The target is a Toprim domain-containing protein from a Candidatus Woesearchaeota archaeon, possibly a single domain of the full protein. The site combines strand residues with neighboring helices and loops, and the binder is a nanobody.

Target sequence: MEQLNQLKNLKNDEIIVVEGKNDMRALRKLGIDSSIFLLNNRYKSLVERSESLAKSSRVILLLDTDQKGQELTKQMQNHLKDQGVHVNTKLGKTLLRTAGCRTVESLASVLNKTG

Starting nanobody: QVQLQESGGGLVQAGGSLRLSCAASERTFSLHAIGWFRQAPGREREFLAQIGRSGKVTYYAESVKDRTTISRDNAKNTVYLEMNNLNADDTGIYFCAASGIIGSSDPSDFDYWGQGTQVTVSS

The two are predicted to dock like this:
Amino acid sequence: MEQLNQLKNLKNDEIIVVEGKNDMRALRKLGIDSSIFLLNNRYKSLVERSESLAKSSRVILLLDTDQKGQELTKQMQNHLKDQGVHVNTKLGKTLLRTAGCRTVESLASVLNKTG
Amino acid sequence: QVQLQESGGGLVQAGGSLRLSCAASERTFSLHAIGWFRQAPGREREFLAQIGRSGKVTYYAESVKDRTTISRDNAKNTVYLEMNNLNADDTGIYFCAASGIIGSSDPSDFDYWGQGTQVTVSS
């Protein structure tokens, strides 16, 4: 799967953004060792989270594709673009669509890890 | 077998500075964000700072960000913590730790830990 290989081969200053630990665990089961940023933090606003990523060369937003996830993706994309960060939303959307999932945490069970 | 090792602790005068080093194996260093925590007696580990794999993305606890710098030397597989204007509340064991997660201050998000180095601030 082309999208999975792209996520495995990210540069050191490229960061995957997911919502929570279950999403990260799914990606780790798929052999993705790239840096992961978790959006779940009860102490920081979305703006503060985007500022934390401002020095990244590129951010890959990999969030659920339901209505809540789409809104979160749009908000993060807007904040990161305002910071001058290159944002990719297509890779995550394409991966979830091709796998037949709407949630990131389901990816490992659906795709079956191939070692 | 040691994945992370701290050095540079010891006795420091109040108002002075510390510079701690965290040496990592090449594999741990290349795959992880590295953070620093400290633990005073009878307290929980407190997040201080974290630096990402590229060295470009940094996070600091609000309580120390004005006087703390984290940096990364990829050629030496070493992360440094510098902290200025020390006081007695800075006394404790300082740990470096490695995570695949960037931007977390939760100790449970860190997979590998050094053994710690003692820093003692005297008046």

All structures and binding outcomes here are computed, with no measurements behind them. Residues are numbered sequentially along each chain, not by an antibody scheme. Each variant makes one substitution in the parent sequence, meaning the best nanobody so far.

What does G100D, in CDR3, do to binding?

Prediction: G100D is predicted to strengthen binding. The backbone hydrogen bond to target R28 remains, the one to target I36 goes, and aspartate adds a salt bridge with R28. Charge pairing is a likely cause, although the pose also shifts and rearranges CDR2 contacts, bringing binder V57 against target F37. G100D is carried forward.

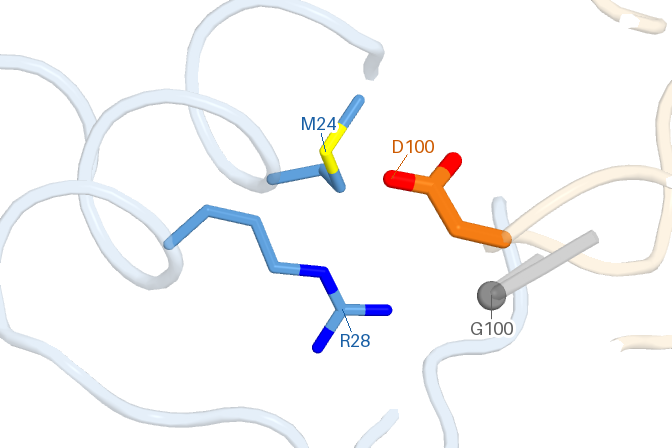
G100D beside target M24 and R28, with the old residue gray, the new one orange and target residues blue. In every panel, a dashed line is a polar contact in that particular model; some don't hold up in repeat predictions, and the text doesn't count them.

How does I101V, next along CDR3, fare?

Prediction: I101V is computed to be favorable. Isoleucine rests against target M24 and L38, whereas valine lies against I36 and L38. It may fit these nonpolar strand residues more neatly. The parent sequence now carries G100D+I101V.

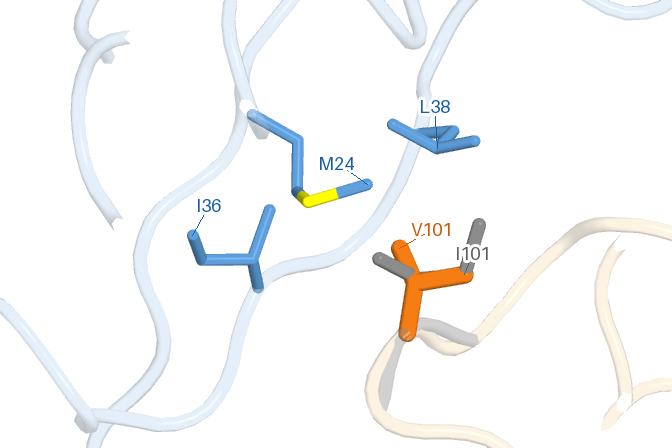
I101V with target M24, I36 and L38.

What follows from K56R in CDR2?

Prediction: K56R leaves predicted binding about the same. Arginine keeps lysine's contact with target K55 and adds a salt bridge to target D13, but the extra pairing brings no clear benefit. Lysine stays.

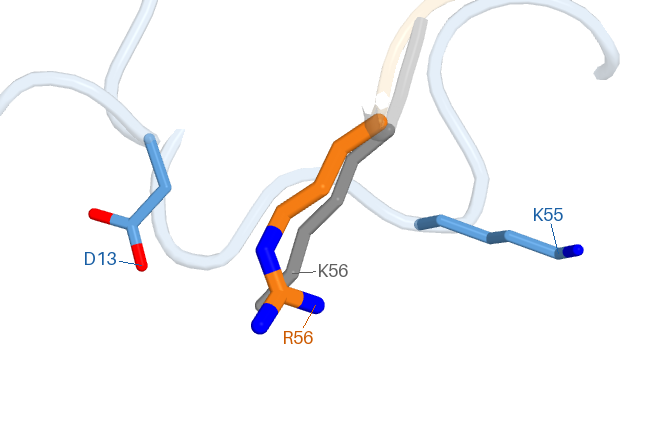
K56R with target D13 and K55.

What is the effect of I102L in CDR3?

Prediction: I102L is computed to be neutral and is not kept. Both isomers touch target F37 and form backbone hydrogen bonds with the backbone of target I36 and L38. Such main-chain pairing probably depends little on where the side chain branches.

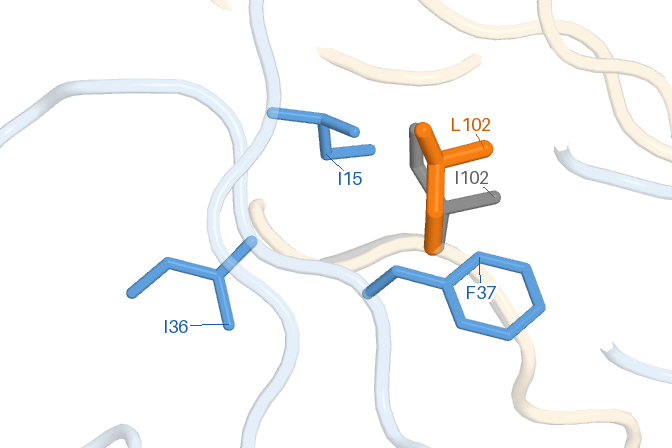
I102L with target I15, I36 and F37.

How does binding respond to D106W in CDR3?

Prediction: D106W is predicted to weaken binding. A salt bridge with target K21 gives way to tryptophan contact with target R42. That contact and small gains elsewhere apparently fail to repay the lost charge pair, so aspartate remains.

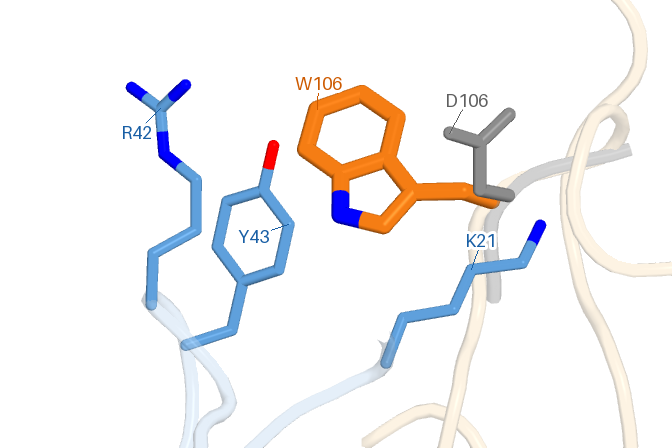
D106W with target K21, R42 and Y43.

What happens with Y59S in CDR2?

Prediction: Y59S makes little difference to computed binding. Tyrosine hydrogen-bonds to target N41 and leans on K44, while serine only grazes target R49 and S52. Binder S105 picks up a hydrogen bond to N41, which may compensate. The parent sequence is unchanged.

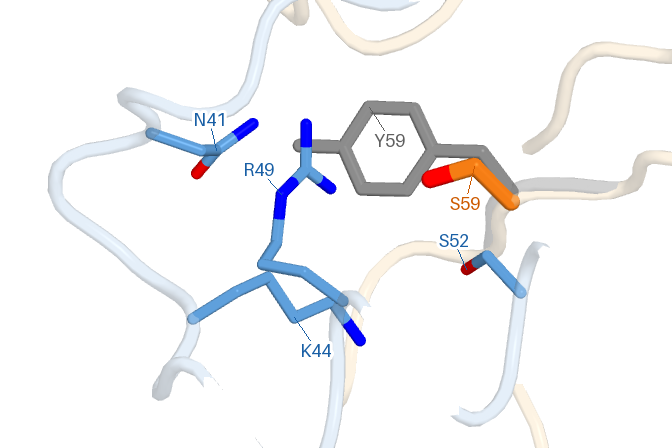
Y59S with target N41, K44, R49 and S52.

What does an aromatic ring do in CDR2, as K56Y?

Prediction: K56Y is predicted to impair binding severely. The side chain's contact moves from target K55 to D13, and binder S54 leaves D13 for target N12. Removing a positive charge near the acidic D13 may contribute, though the contacts do not explain so large a loss. The variant is dropped.

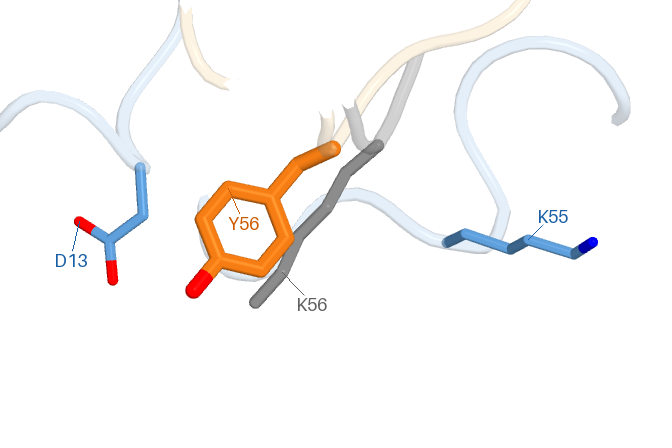
K56Y with target D13 and K55.

How does D100F in CDR3 compare with the parent sequence?

Prediction: D100F is computed to be strongly unfavorable. Phenylalanine preserves the backbone hydrogen bond to target R28 but cannot form the salt bridge. This supports the inference that the negative charge is what makes aspartate useful here, and D100 is retained.

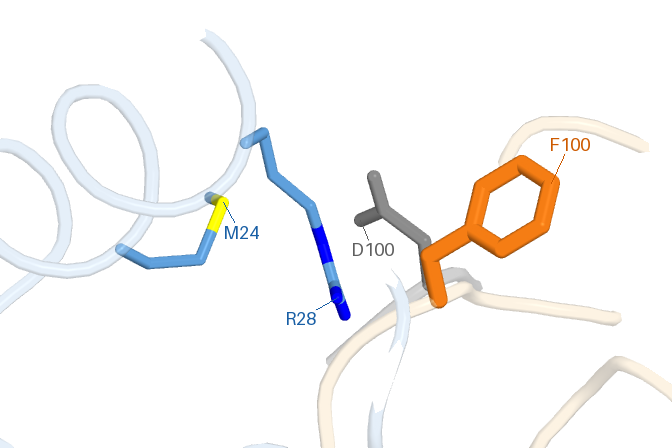
D100F with target M24 and R28.

What comes of the charge reversal K56E?

Prediction: Weaker binding is predicted for K56E, which is set aside. Glutamate trades contact with target K55 for D13 and gains backbone hydrogen bonding to target S56. Meanwhile binder V57 loses target L53, and binder T58 loses its bond to target S52. A preference for positive charge fits the lysine, arginine, tyrosine and glutamate results, but charge alone cannot explain why tyrosine fares worst.

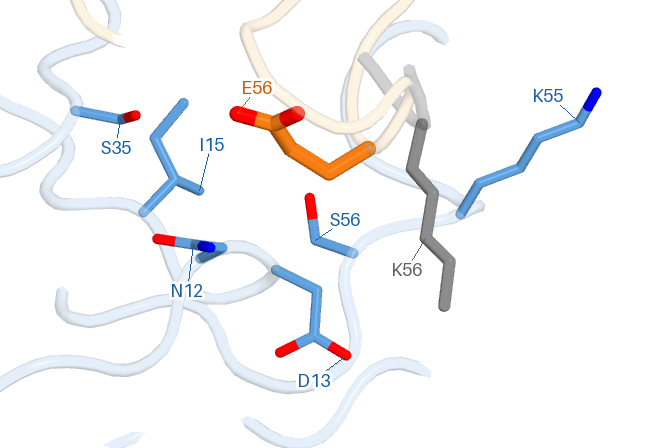
K56E with target residues including N12, D13, K55 and S56.

What does S108W do in CDR3?

Prediction: S108W is predicted to weaken binding greatly. Serine only brushes target K21, and tryptophan finds no lasting partner, while binder Y60 loses its backbone hydrogen bond to target K44. The bulky ring may disturb how the nanobody sits. Serine is kept.

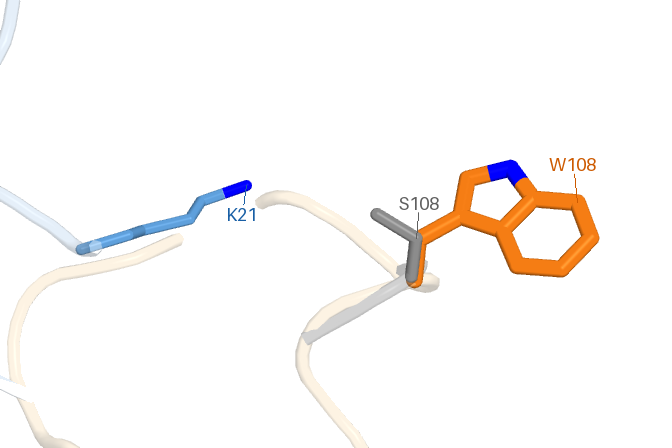
S108W with target K21.

How does V101M in CDR3 turn out?

Prediction: With V101M, predicted binding is essentially level. Methionine touches target M24 and L38 in place of valine's I36 and L38. The less favorable isoleucine has the same partners as methionine, so neither contacts nor size alone explains the order. Valine stays.

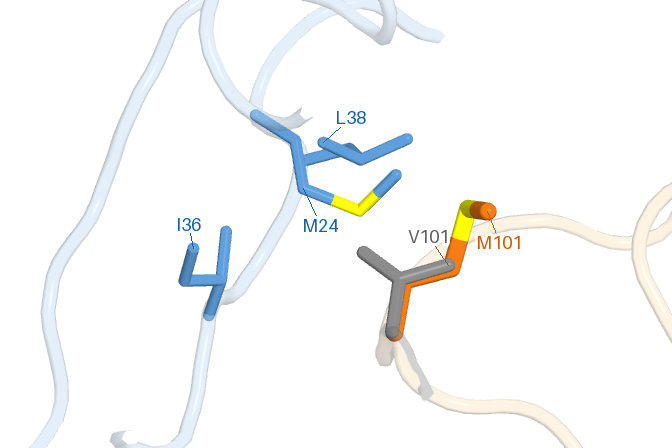
V101M with target M24, I36 and L38.

What is the result of G103T in CDR3?

Prediction: G103T is computed to be highly unfavorable and is discarded. Glycine's backbone hydrogen-bonds to target N41 and R49, whereas the threonine variant cannot be placed reliably on the target. The loop may need glycine's small size or its unusual backbone angles.

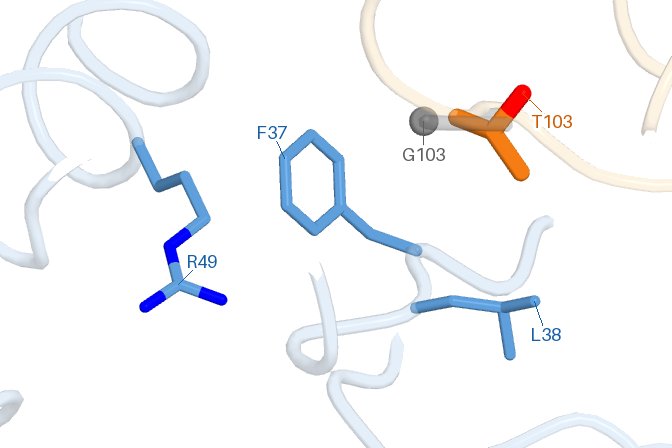
G103T with target F37, L38 and R49.

What about V57R in CDR2?

Prediction: A large loss of binding is predicted for V57R. Valine sits against target F37 and L53, and with arginine no dependable binding arrangement emerges. A long, charged side chain probably suits this nonpolar patch poorly, and valine remains.

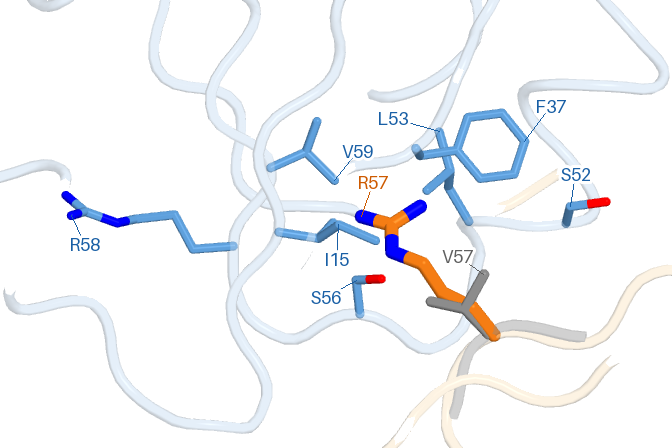
V57R laid onto the parent sequence's pose, with target residues including I15, F37 and L53.

How does Y59G affect binding?

Prediction: Y59G is predicted to impair binding sharply and is not adopted. It removes the side chain that meets target N41 and K44, and the variant's position on the target is uncertain. Since serine is tolerated, losing the ring is an insufficient explanation. Glycine may instead make this stretch of backbone too flexible.

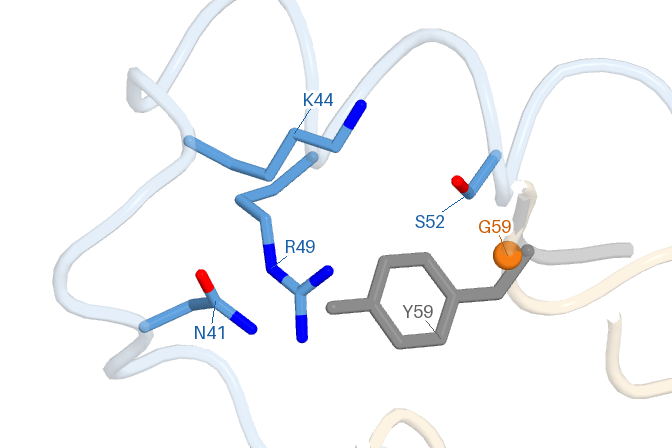
Y59G laid onto the parent sequence's pose, with target N41, K44, R49 and S52.

What follows from T58V in CDR2?

Prediction: T58V has no appreciable computed effect. Either residue hydrogen-bonds to target S52 through its backbone, suggesting that threonine's hydroxyl matters little to the interface. The parent sequence keeps threonine.

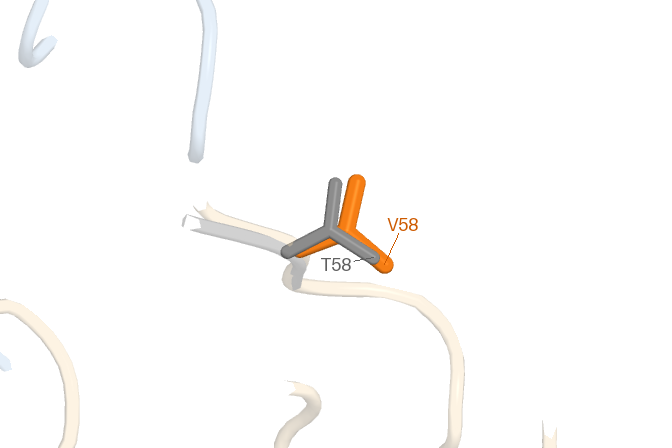
T58V, with no target residue near enough to be drawn.

What does F29S do in CDR1?

Prediction: F29S is predicted to improve binding. Phenylalanine has no persistent target contact, and serine only skims target D33. Nearby binder H32, however, now lies against target R28 and D33 and hydrogen-bonds to D33, while binder D106 loses its salt bridge with target K21. Removing the ring may let CDR1 settle closer. The parent sequence becomes F29S+G100D+I101V.

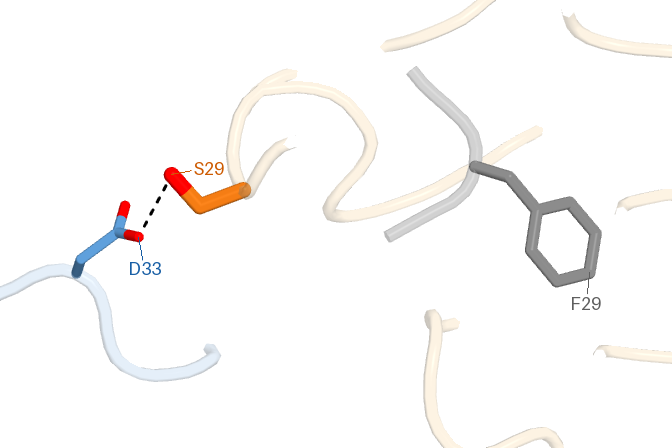
F29S with target D33, the earlier binder laid onto the variant's pose.

How does V57L in CDR2 fare?

Prediction: V57L is computed to be unfavorable. Valine now nestles against target I15, F37 and L53, whereas leucine makes only glancing contact with I15, K55 and S56. Neighboring contacts rearrange, including loss of the bond from binder T58 to target S52. Together with V57R, this suggests that the patch selects for compact shape as well as nonpolar character. Valine is retained.

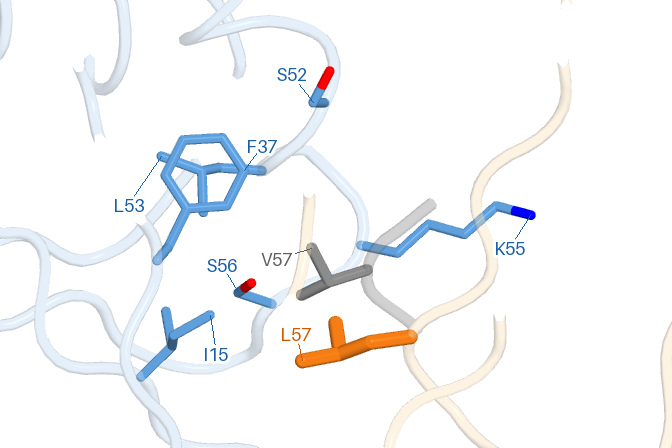
V57L with target I15, F37, S52, L53, K55 and S56.

What does K56R do with F29S present?

Prediction: K56R again leaves predicted binding about where it was. In this parent sequence, lysine has a salt bridge with target D13 and touches K55. Arginine touches both and hydrogen-bonds to the K55 backbone, but lacks that bridge, and binder D100 loses its own with target R28. The contacts do not show why these changes balance. Lysine stays.

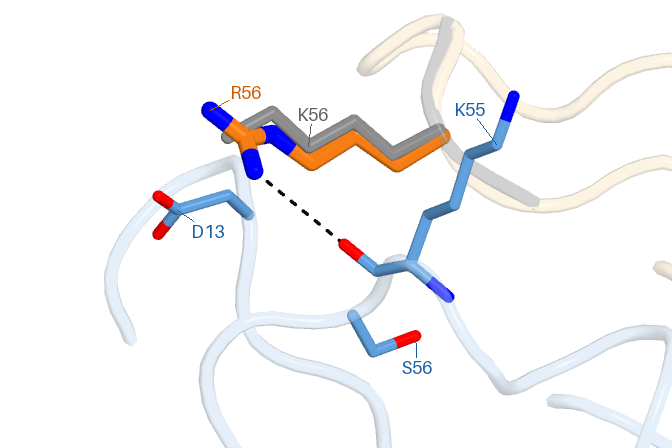
K56R with target D13, K55 and S56.

What is the effect of S105T in CDR3?

Prediction: S105T is predicted to weaken binding and is not kept. Serine lightly touches target N41 and Y43, and threonine only N41. Binder G103 also loses its backbone hydrogen bonds to target N41 and R49, so the added methyl group may nudge the loop out of position.

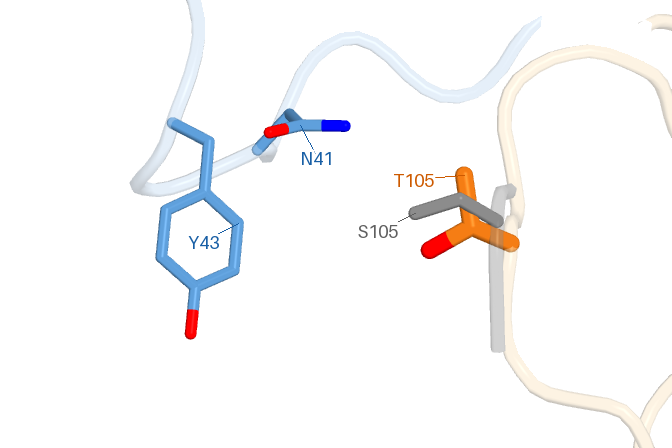
S105T with target N41 and Y43.

The best design overall is F29S+G100D+I101V. It is predicted to bind far better than the starting nanobody, and its interface is modelled with confidence.

Final sequence: QVQLQESGGGLVQAGGSLRLSCAASERTSSLHAIGWFRQAPGREREFLAQIGRSGKVTYYAESVKDRTTISRDNAKNTVYLEMNNLNADDTGIYFCAASDVIGSSDPSDFDYWGQGTQVTVSS

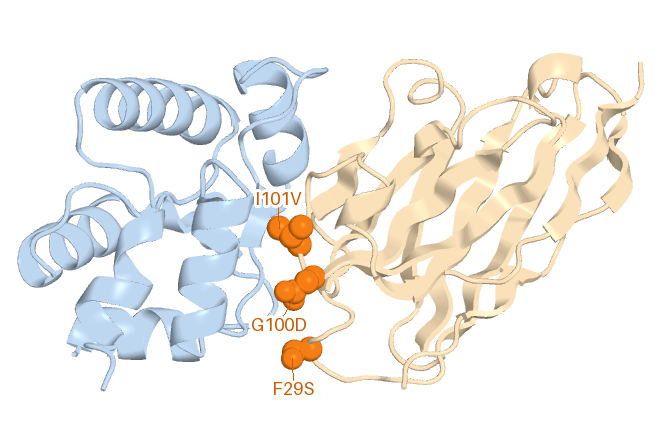
The final complex, with the target pale blue, the binder pale orange and side chains that differ from the start as orange spheres.

Against this target, the predictions favor a CDR3 that pairs its backbone with the strand at target I36 and L38. Binder position 102 makes that pairing and accepts isoleucine or leucine against target F37, while position 101 takes valine or methionine. Glycine is favored at binder 103, where the backbone bonds to target N41 and R49. In CDR2, a compact valine at 57 suits the patch formed by target I15, F37 and L53.

Around this core, the predictions favor complementary charges: aspartate at binder 100 for target R28, lysine or arginine at binder 56 near target D13, and acidic residues near target K21. There, binder D109 forms a salt bridge, though it is untested by substitution, and D106 is preferred to tryptophan. Serine at binder 29 appears to help H32 reach target R28 and D33. Binder 58 tolerates threonine or valine, and 59 tyrosine or serine.

On the binder, the predictions argue against aromatic rings at 56, 100, 106 and 108, longer side chains at 57, glutamate at 56, glycine at 59, and threonine at 103 or 105.